User: The target is UPF0235 protein EU538_03895, from a Thorarchaeota archaeon.

Target sequence: MIDEAIWKGDAGTFVRVVVKTQSREEELIAGVLPRFVEINLHSPARKGKANKELLKRFSDVVGCMMSEIAIASGHKSPEKILLIAGRDAEEIREILLENV

Starting nanobody, numbered sequentially: QVQLQESGGGLVQAGGSLRLSCAASERNDNLNLMGWFRQGPGKEREFAAAISWSEGDTYYADSVKGRFTISRDNDKNTVYLQMNSLKPDDTAVYYCAAIVEVRLPGTPFPPIYEYWGQGTQVTVSS

The two are predicted to dock like this:
């Protein structure tokens, strides 16, 4: 069972995202595409500001604690993989689609 | 291929401390994230702590924040979990985990791989 944008692993649910920093768009989720979720962030891509905003706002959207989400890959890249501990991939996909 | 070996578990009194270690095999060019999950008696496995390999960013479950400290030694491909102020609820098998991204030619969305250790028992008595 693999959706390459969103998939279930042993550690939790993984989400591939492509991030646009310093965006004026208010909506976090710009789109859910077959291979990645498009993300708008207001913060600049330095000093970890964009990553902190990403984790906070993404956790709010999916309804989890910030402690339940980590950047598994791509800390210095606009292409990142998020890990959400203990959540189901189909549930996360539905939430993201509802918040485009 | 990554092999993970945990060590440092044991029996400790409540309020005490333990330090766990997890060594990864030396071939880890694509290591992204390492950390610890734990599974207590009759409970589901839960996230405890993680650290990013390149950036050193740390992540903690709320239940351990302020008491546990994760750190890494990149030269030894090892992560450490310093566990202070231990409580009976911290009793669990602690599993080391690693996330590796393997980039292959002609693969636009390279897979990530999860690797797990065999676990080390931590028992906190009252």
């Amino acid at each position: 069972m693999i959706d390459e944008a969103i998939w279930k692993g042993d550690a939790g649910t993984f989400v591939r995202v492509v991030v646009k920093t310093q965006s004026r768009e208010e909506e976090l989720i710009a789109g859910v595409l077959p291979r990645f979720v498009e993300i708008n962030l207001h913060s600049p891509a330095r000093k970890g500001k964009a990553n902190k905003e990403l984790l906070k706002r993404f956790s709010d959207v999916v309804g989890c604690m910030m402690s339940e989400i980590a950047i598994a890959s791509g800390h210095k890249s606009p292409e990142k993989i998020l890990l959400i501990a203990g959540r189901d991939a189909e549930e996360i996909r539905e939430i993201l689609l509802e918040n485009v | 291929q990554v092999q993970l070996q945990e060590s440092g578990g044991g029996l400790v009194q409540a309020g005490g401390s333990l330090r766990l270690s997890c060594a990864a095999s030396e071939r880890n060019d694509n290591l992204n994230l390492m950390g610890w999950f734990r599974q207590g008696p009759g409970k589901e496995r839960e996230f405890a702590a993680a650290i990013s390999w390149s950036e050193g960013d740390t992540y903690y479950a709320d239940s351990v924040k302020g008491r546990f400290t994760i750190s890494r030694d990149n030269d030894k491909n090892t992560v450490y979990l310093q566990m202070n102020s231990l409580k009976p609820d911290d009793t669990a098998v602690y599993y080391c985990a690693a996330i590796v991204e393997v980039r292959l030619p002609g693969t636009p969305f390279p897979p990530i791989y999860e690797y797990w250790g065999q676990g080390t028992q931590v028992t906190v008595s009252s």

Every structure, gain, loss and neutral result here is a computational estimate, not a measurement.

What does Asn32→Ser in the binder's CDR1 do?

Model: It ranks higher and becomes the working design. Asn32 lies against target Ser73 and hydrogen-bonds to it, whereas serine bonds to the backbone of target Ala72. The shorter polar side chain may suit this strand better.

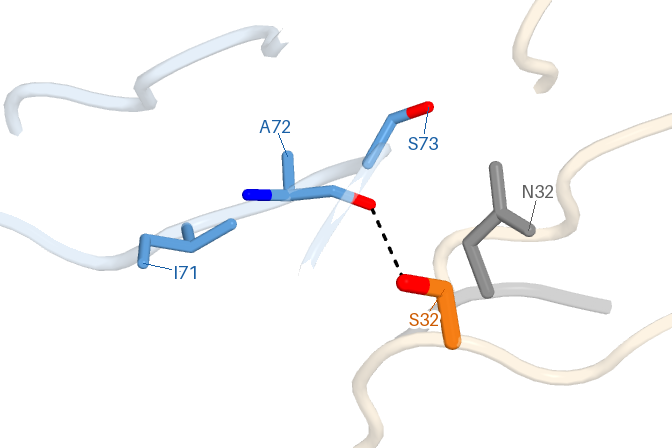
Asn32→Ser beside target Ala72 and Ser73, with the old side chain gray, the new one orange and target residues blue. Here and below, any dashes link polar atoms that lie close in one sampled model; a bond that most other predictions lack is treated as absent in the text.

User: And Ser32→Ile at the same position?

Model: The modelled interface deteriorates, so serine stays. Isoleucine touches target Ala72 but has no hydroxyl to bond with its backbone, which probably explains the loss.

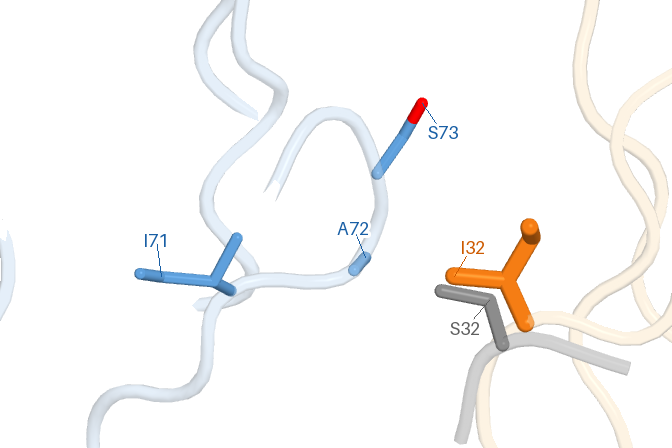
Ser32→Ile near target Ile71, Ala72 and Ser73.

User: How does Tyr59→Lys in CDR2 fare?

Model: It is far inferior by the score. Tyrosine rests on target Ile69 and Ala70, a nonpolar surface that plausibly suits a ring better than a flexible, charged chain. The candidate cannot be placed reliably, so lysine's contacts are unknown.

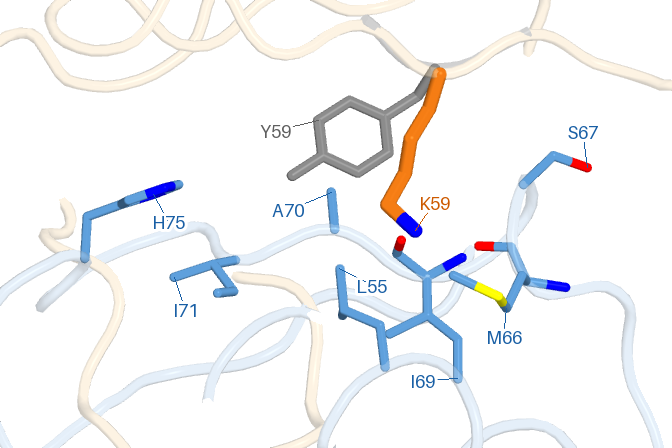
Tyr59→Lys overlaid on the working design's pose, near target Ile69 and Ala70.

User: What about Phe109→Leu in CDR3?

Model: The ranking hardly moves, and phenylalanine stays. Leucine keeps the contacts with target Arg16 and Glu79 but loses Val18 and Phe36, while binder Leu33 gains target Ala72. The ring seems dispensable here.

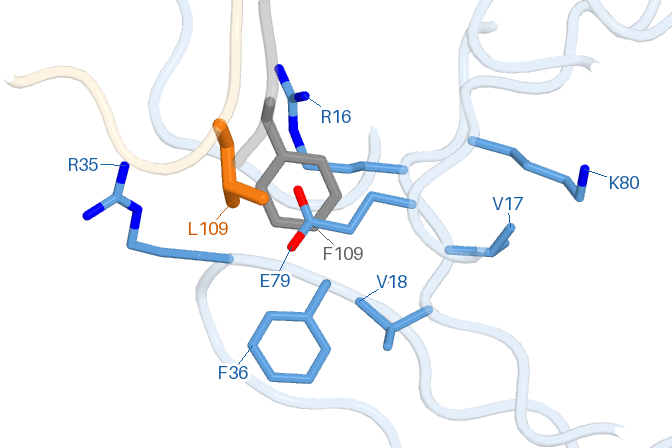
Phe109→Leu among target Arg16, Val18, Phe36 and Glu79.

User: And its neighbor, Pro108→Arg?

Model: This candidate ranks about level and is not kept. Proline only grazes target Glu79; arginine forms a salt bridge with it and reaches target Phe36. The cost of desolvating and ordering arginine may offset those gains.

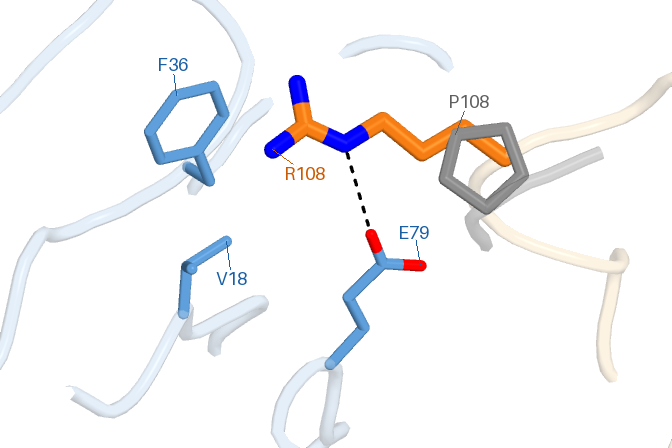
Pro108→Arg near target Phe36 and Glu79.

User: What happens with Ile112→Arg + Glu114→Tyr in CDR3?

Model: The pair ranks far lower and is dropped. In the working design, Ile112 sits against target Phe14 and Ile81, and Glu114 hydrogen-bonds to the backbone of target Asp10 and Ala11. Putting charge on a hydrophobic patch and removing the carboxylate could both hurt, but there is no trustworthy pose, and neither mutation is isolated.

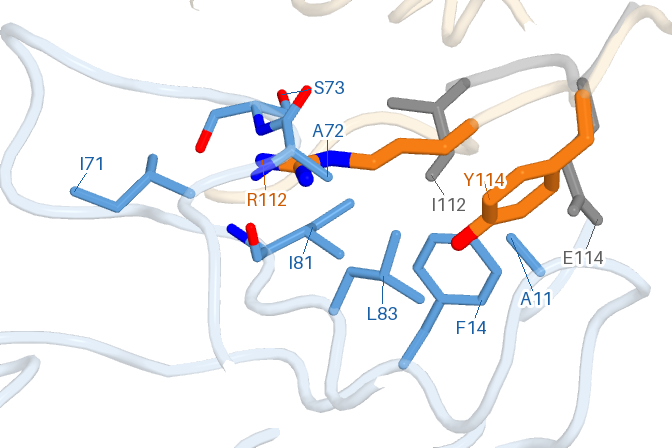
Ile112→Arg + Glu114→Tyr overlaid on the working design's pose, near target Ala11, Phe14 and Ile81.

User: How about Pro108→Tyr?

Model: It is roughly equal by the score, so proline remains. Despite its size, tyrosine only brushes target Glu79, just as proline does.

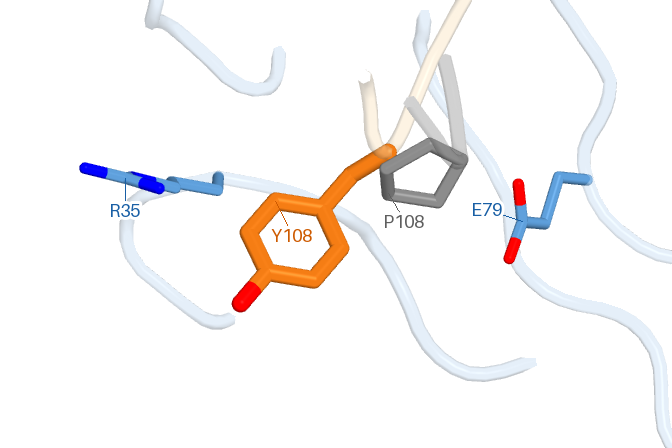
Pro108→Tyr with target Arg35 and Glu79.

User: What does Glu114→Asp do?

Model: It ranks lower, and glutamate stays. Glu114 fits against target Gly9, Asp10 and Phe14 and makes hydrogen bonds to the target backbone. Aspartate, one methylene shorter, loses these contacts yet remains near the negative charge of target Asp10. Reach appears to matter.

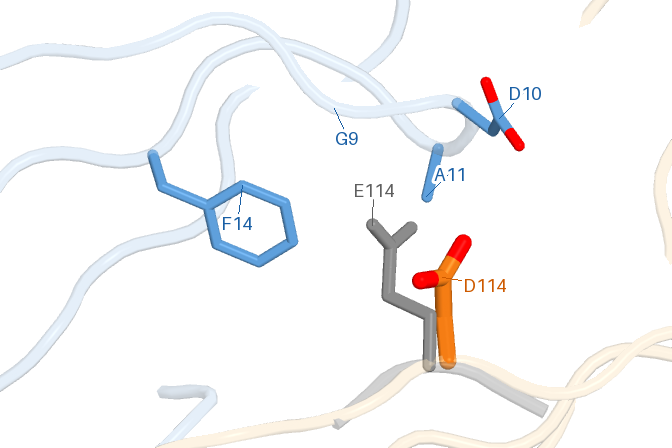
Glu114→Asp beside target Gly9, Asp10, Ala11 and Phe14.

User: And Asp57→Leu + Glu101→Thr, in CDR2 and CDR3?

Model: The result is about neutral, and neither is adopted. Asp57's hydrogen bond to target His75 and Glu101's to target Ser73 give way to glancing contacts. New packing elsewhere, including binder Phe109 on target Ile81, may compensate.

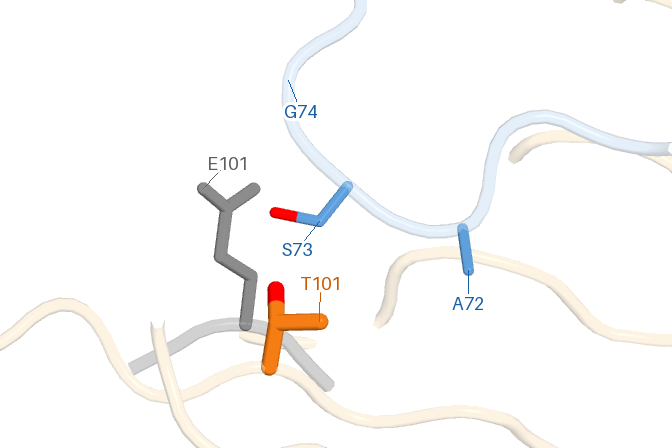
Glu101→Thr near target Ala72, Ser73 and Gly74.

User: What about Leu33→Val + Tyr59→Phe, in CDR1 and CDR2?

Model: The modelled interface deteriorates, so both are discarded. Binder residue 33 makes only faint contact either way. Without its hydroxyl, the ring at 59 trades target Ile69 and Ala70 for Ser67. That shift may be the cost, though valine could contribute.

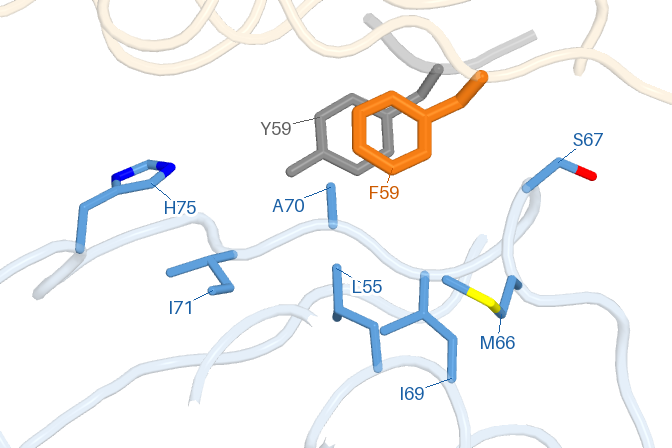
Tyr59→Phe near target Ser67, Ile69 and Ala70.

User: How does Pro110→Leu + Pro111→Arg in CDR3 compare?

Model: It is superior by the score and becomes the working design. The prolines hardly engage the target. Leu110 lies against target Ser73, Glu79 and Lys80, and its backbone hydrogen-bonds to Arg16 and Glu79. Binder Arg111 reaches target Ile2, although binder Phe109 loses several contacts. Replacing two rigid residues may let the loop settle differently, but the credit belongs to the pair.

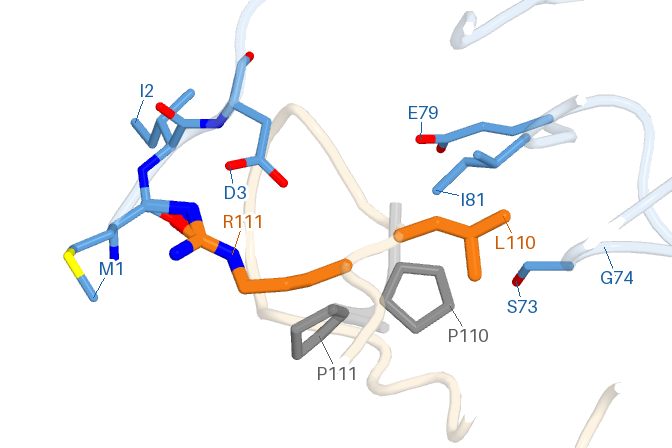
Pro110→Leu + Pro111→Arg among target Ile2, Ser73 and Glu79.

User: What of Glu55→Asp in CDR2?

Model: The ranking is essentially unchanged, so glutamate is retained. Glu55 contacts target His75 and forms a salt bridge with Lys76, while the shorter aspartate merely skims His75. That bridge apparently contributes little.

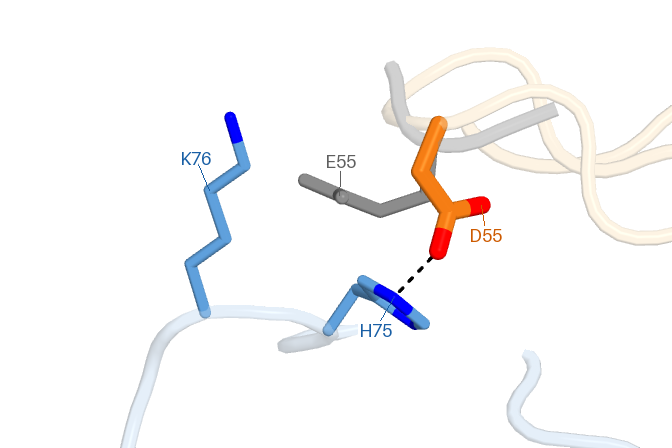
Glu55→Asp beside target His75 and Lys76.

User: And Leu33→Ile + Phe109→Tyr?

Model: This candidate is inferior by the score and is set aside. Ile33 loosens leucine's contact with target Ala72. Tyr109 adds contacts with target Arg16 and Arg35 but loses the hydrogen bond from its own backbone to target Glu79, and binder Pro108 loses both arginines. Either mutation could be responsible.

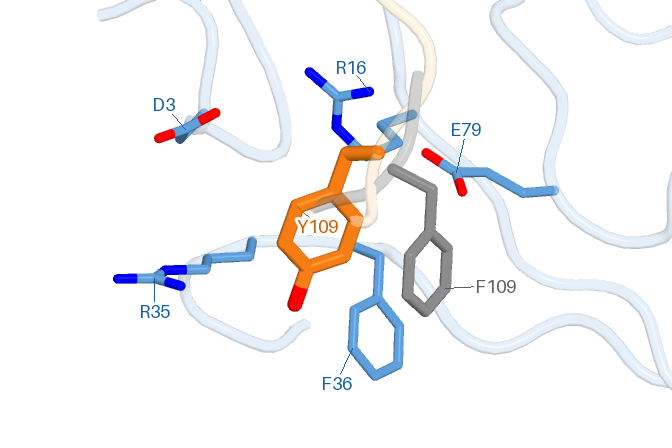
Phe109→Tyr among target Arg16, Arg35 and Glu79.

User: What does Ile99→Phe in CDR3 do?

Model: The modelled interface improves, making this the working design. Isoleucine touches target Phe14 and Ala72; phenylalanine keeps Phe14 and exchanges Ala72 for Ala11 and Leu83. The larger ring probably fills this hydrophobic patch better. Binder Tyr59 also gains a hydrogen bond to target His75, while binder Glu55 loses its salt bridge.

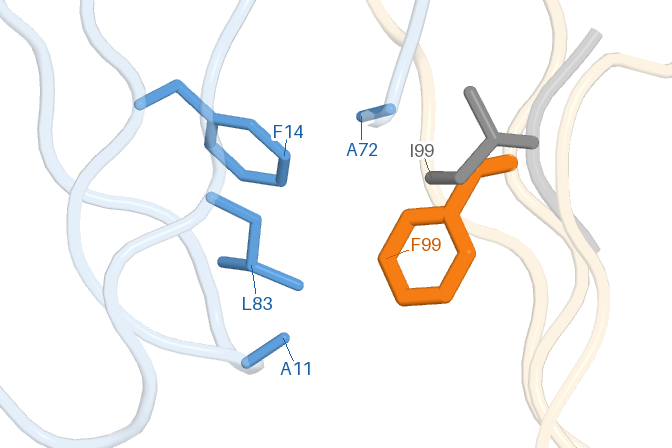
Ile99→Phe with target Ala11, Phe14, Ala72 and Leu83.

User: How does Glu101→Leu fare?

Model: It ranks lower, so glutamate stays. Leucine still touches target Ser73 but cannot hydrogen-bond to it, and binder Arg111 loses its bond to the backbone of target Ile2. Since threonine gave up the Ser73 bond in a neutral pair, that bond alone may not explain the drop.

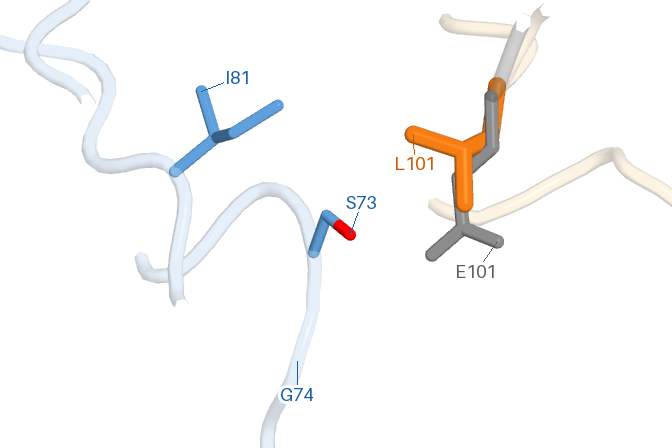
Glu101→Leu near target Ser73, Gly74 and Ile81.

User: What about Leu110→Arg + Arg111→Pro?

Model: The modelled interface deteriorates sharply, and the working design stands. The backbone of binder residue 110 bonds to target Arg16 either way. Arg111, however, engages target Ile2 and Trp7 and forms a salt bridge with Glu4, whereas proline only grazes Arg16. Losing that network is a likely cause, although a new positive charge near target Arg16 may also hurt.

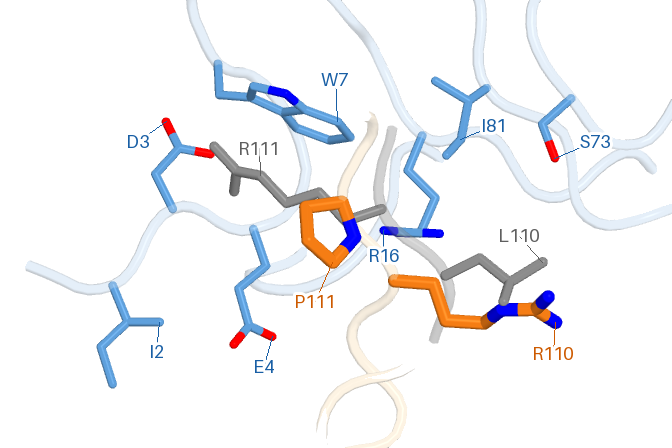
Leu110→Arg + Arg111→Pro among target Ile2, Glu4, Trp7 and Arg16.

User: Which design is best overall?

Model: The one carrying Asn32→Ser + Ile99→Phe + Pro110→Leu + Pro111→Arg. It ranks far higher than the start, and its interface is predicted with confidence.

Final sequence: QVQLQESGGGLVQAGGSLRLSCAASERNDNLSLMGWFRQGPGKEREFAAAISWSEGDTYYADSVKGRFTISRDNDKNTVYLQMNSLKPDDTAVYYCAAFVEVRLPGTPFLRIYEYWGQGTQVTVSS

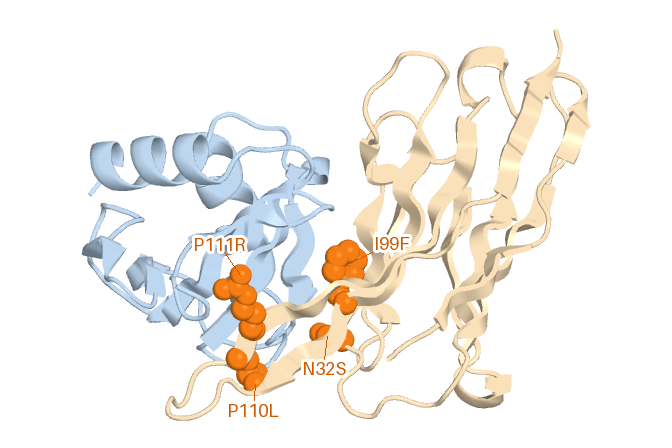
The final complex, with the target pale blue, the binder pale orange and the mutated side chains as orange spheres.

User: What does this target want from a binder?

Model: The predictions favor hydrophobic cover around target Phe14, Ile81 and Leu83, supplied by an aromatic ring at binder position 99 and by Ile112, with binder Tyr59 over target Ala70.

Around that core, they favor polar groups of suitable length: a small serine at 32 for the backbone of target Ala72, glutamate over leucine at 101 beside target Ser73, and glutamate at 114 to reach the backbone of target Asp10 and Ala11. In CDR3, they prefer Leu110 with Arg111, offering a backbone bond to target Arg16 and a long, positive side chain to target Ile2, Glu4 and Trp7.

Binder positions 55 and 108 look tolerant, and salt bridges there bring no clear predicted benefit. The predictions argue against isoleucine at 32, lysine at 59 and shortening Glu114. They also disfavor, though only as pairs, Arg112 with Tyr114, Arg110 with Pro111, and a β-branched residue at 33 with either Phe59 or Tyr109.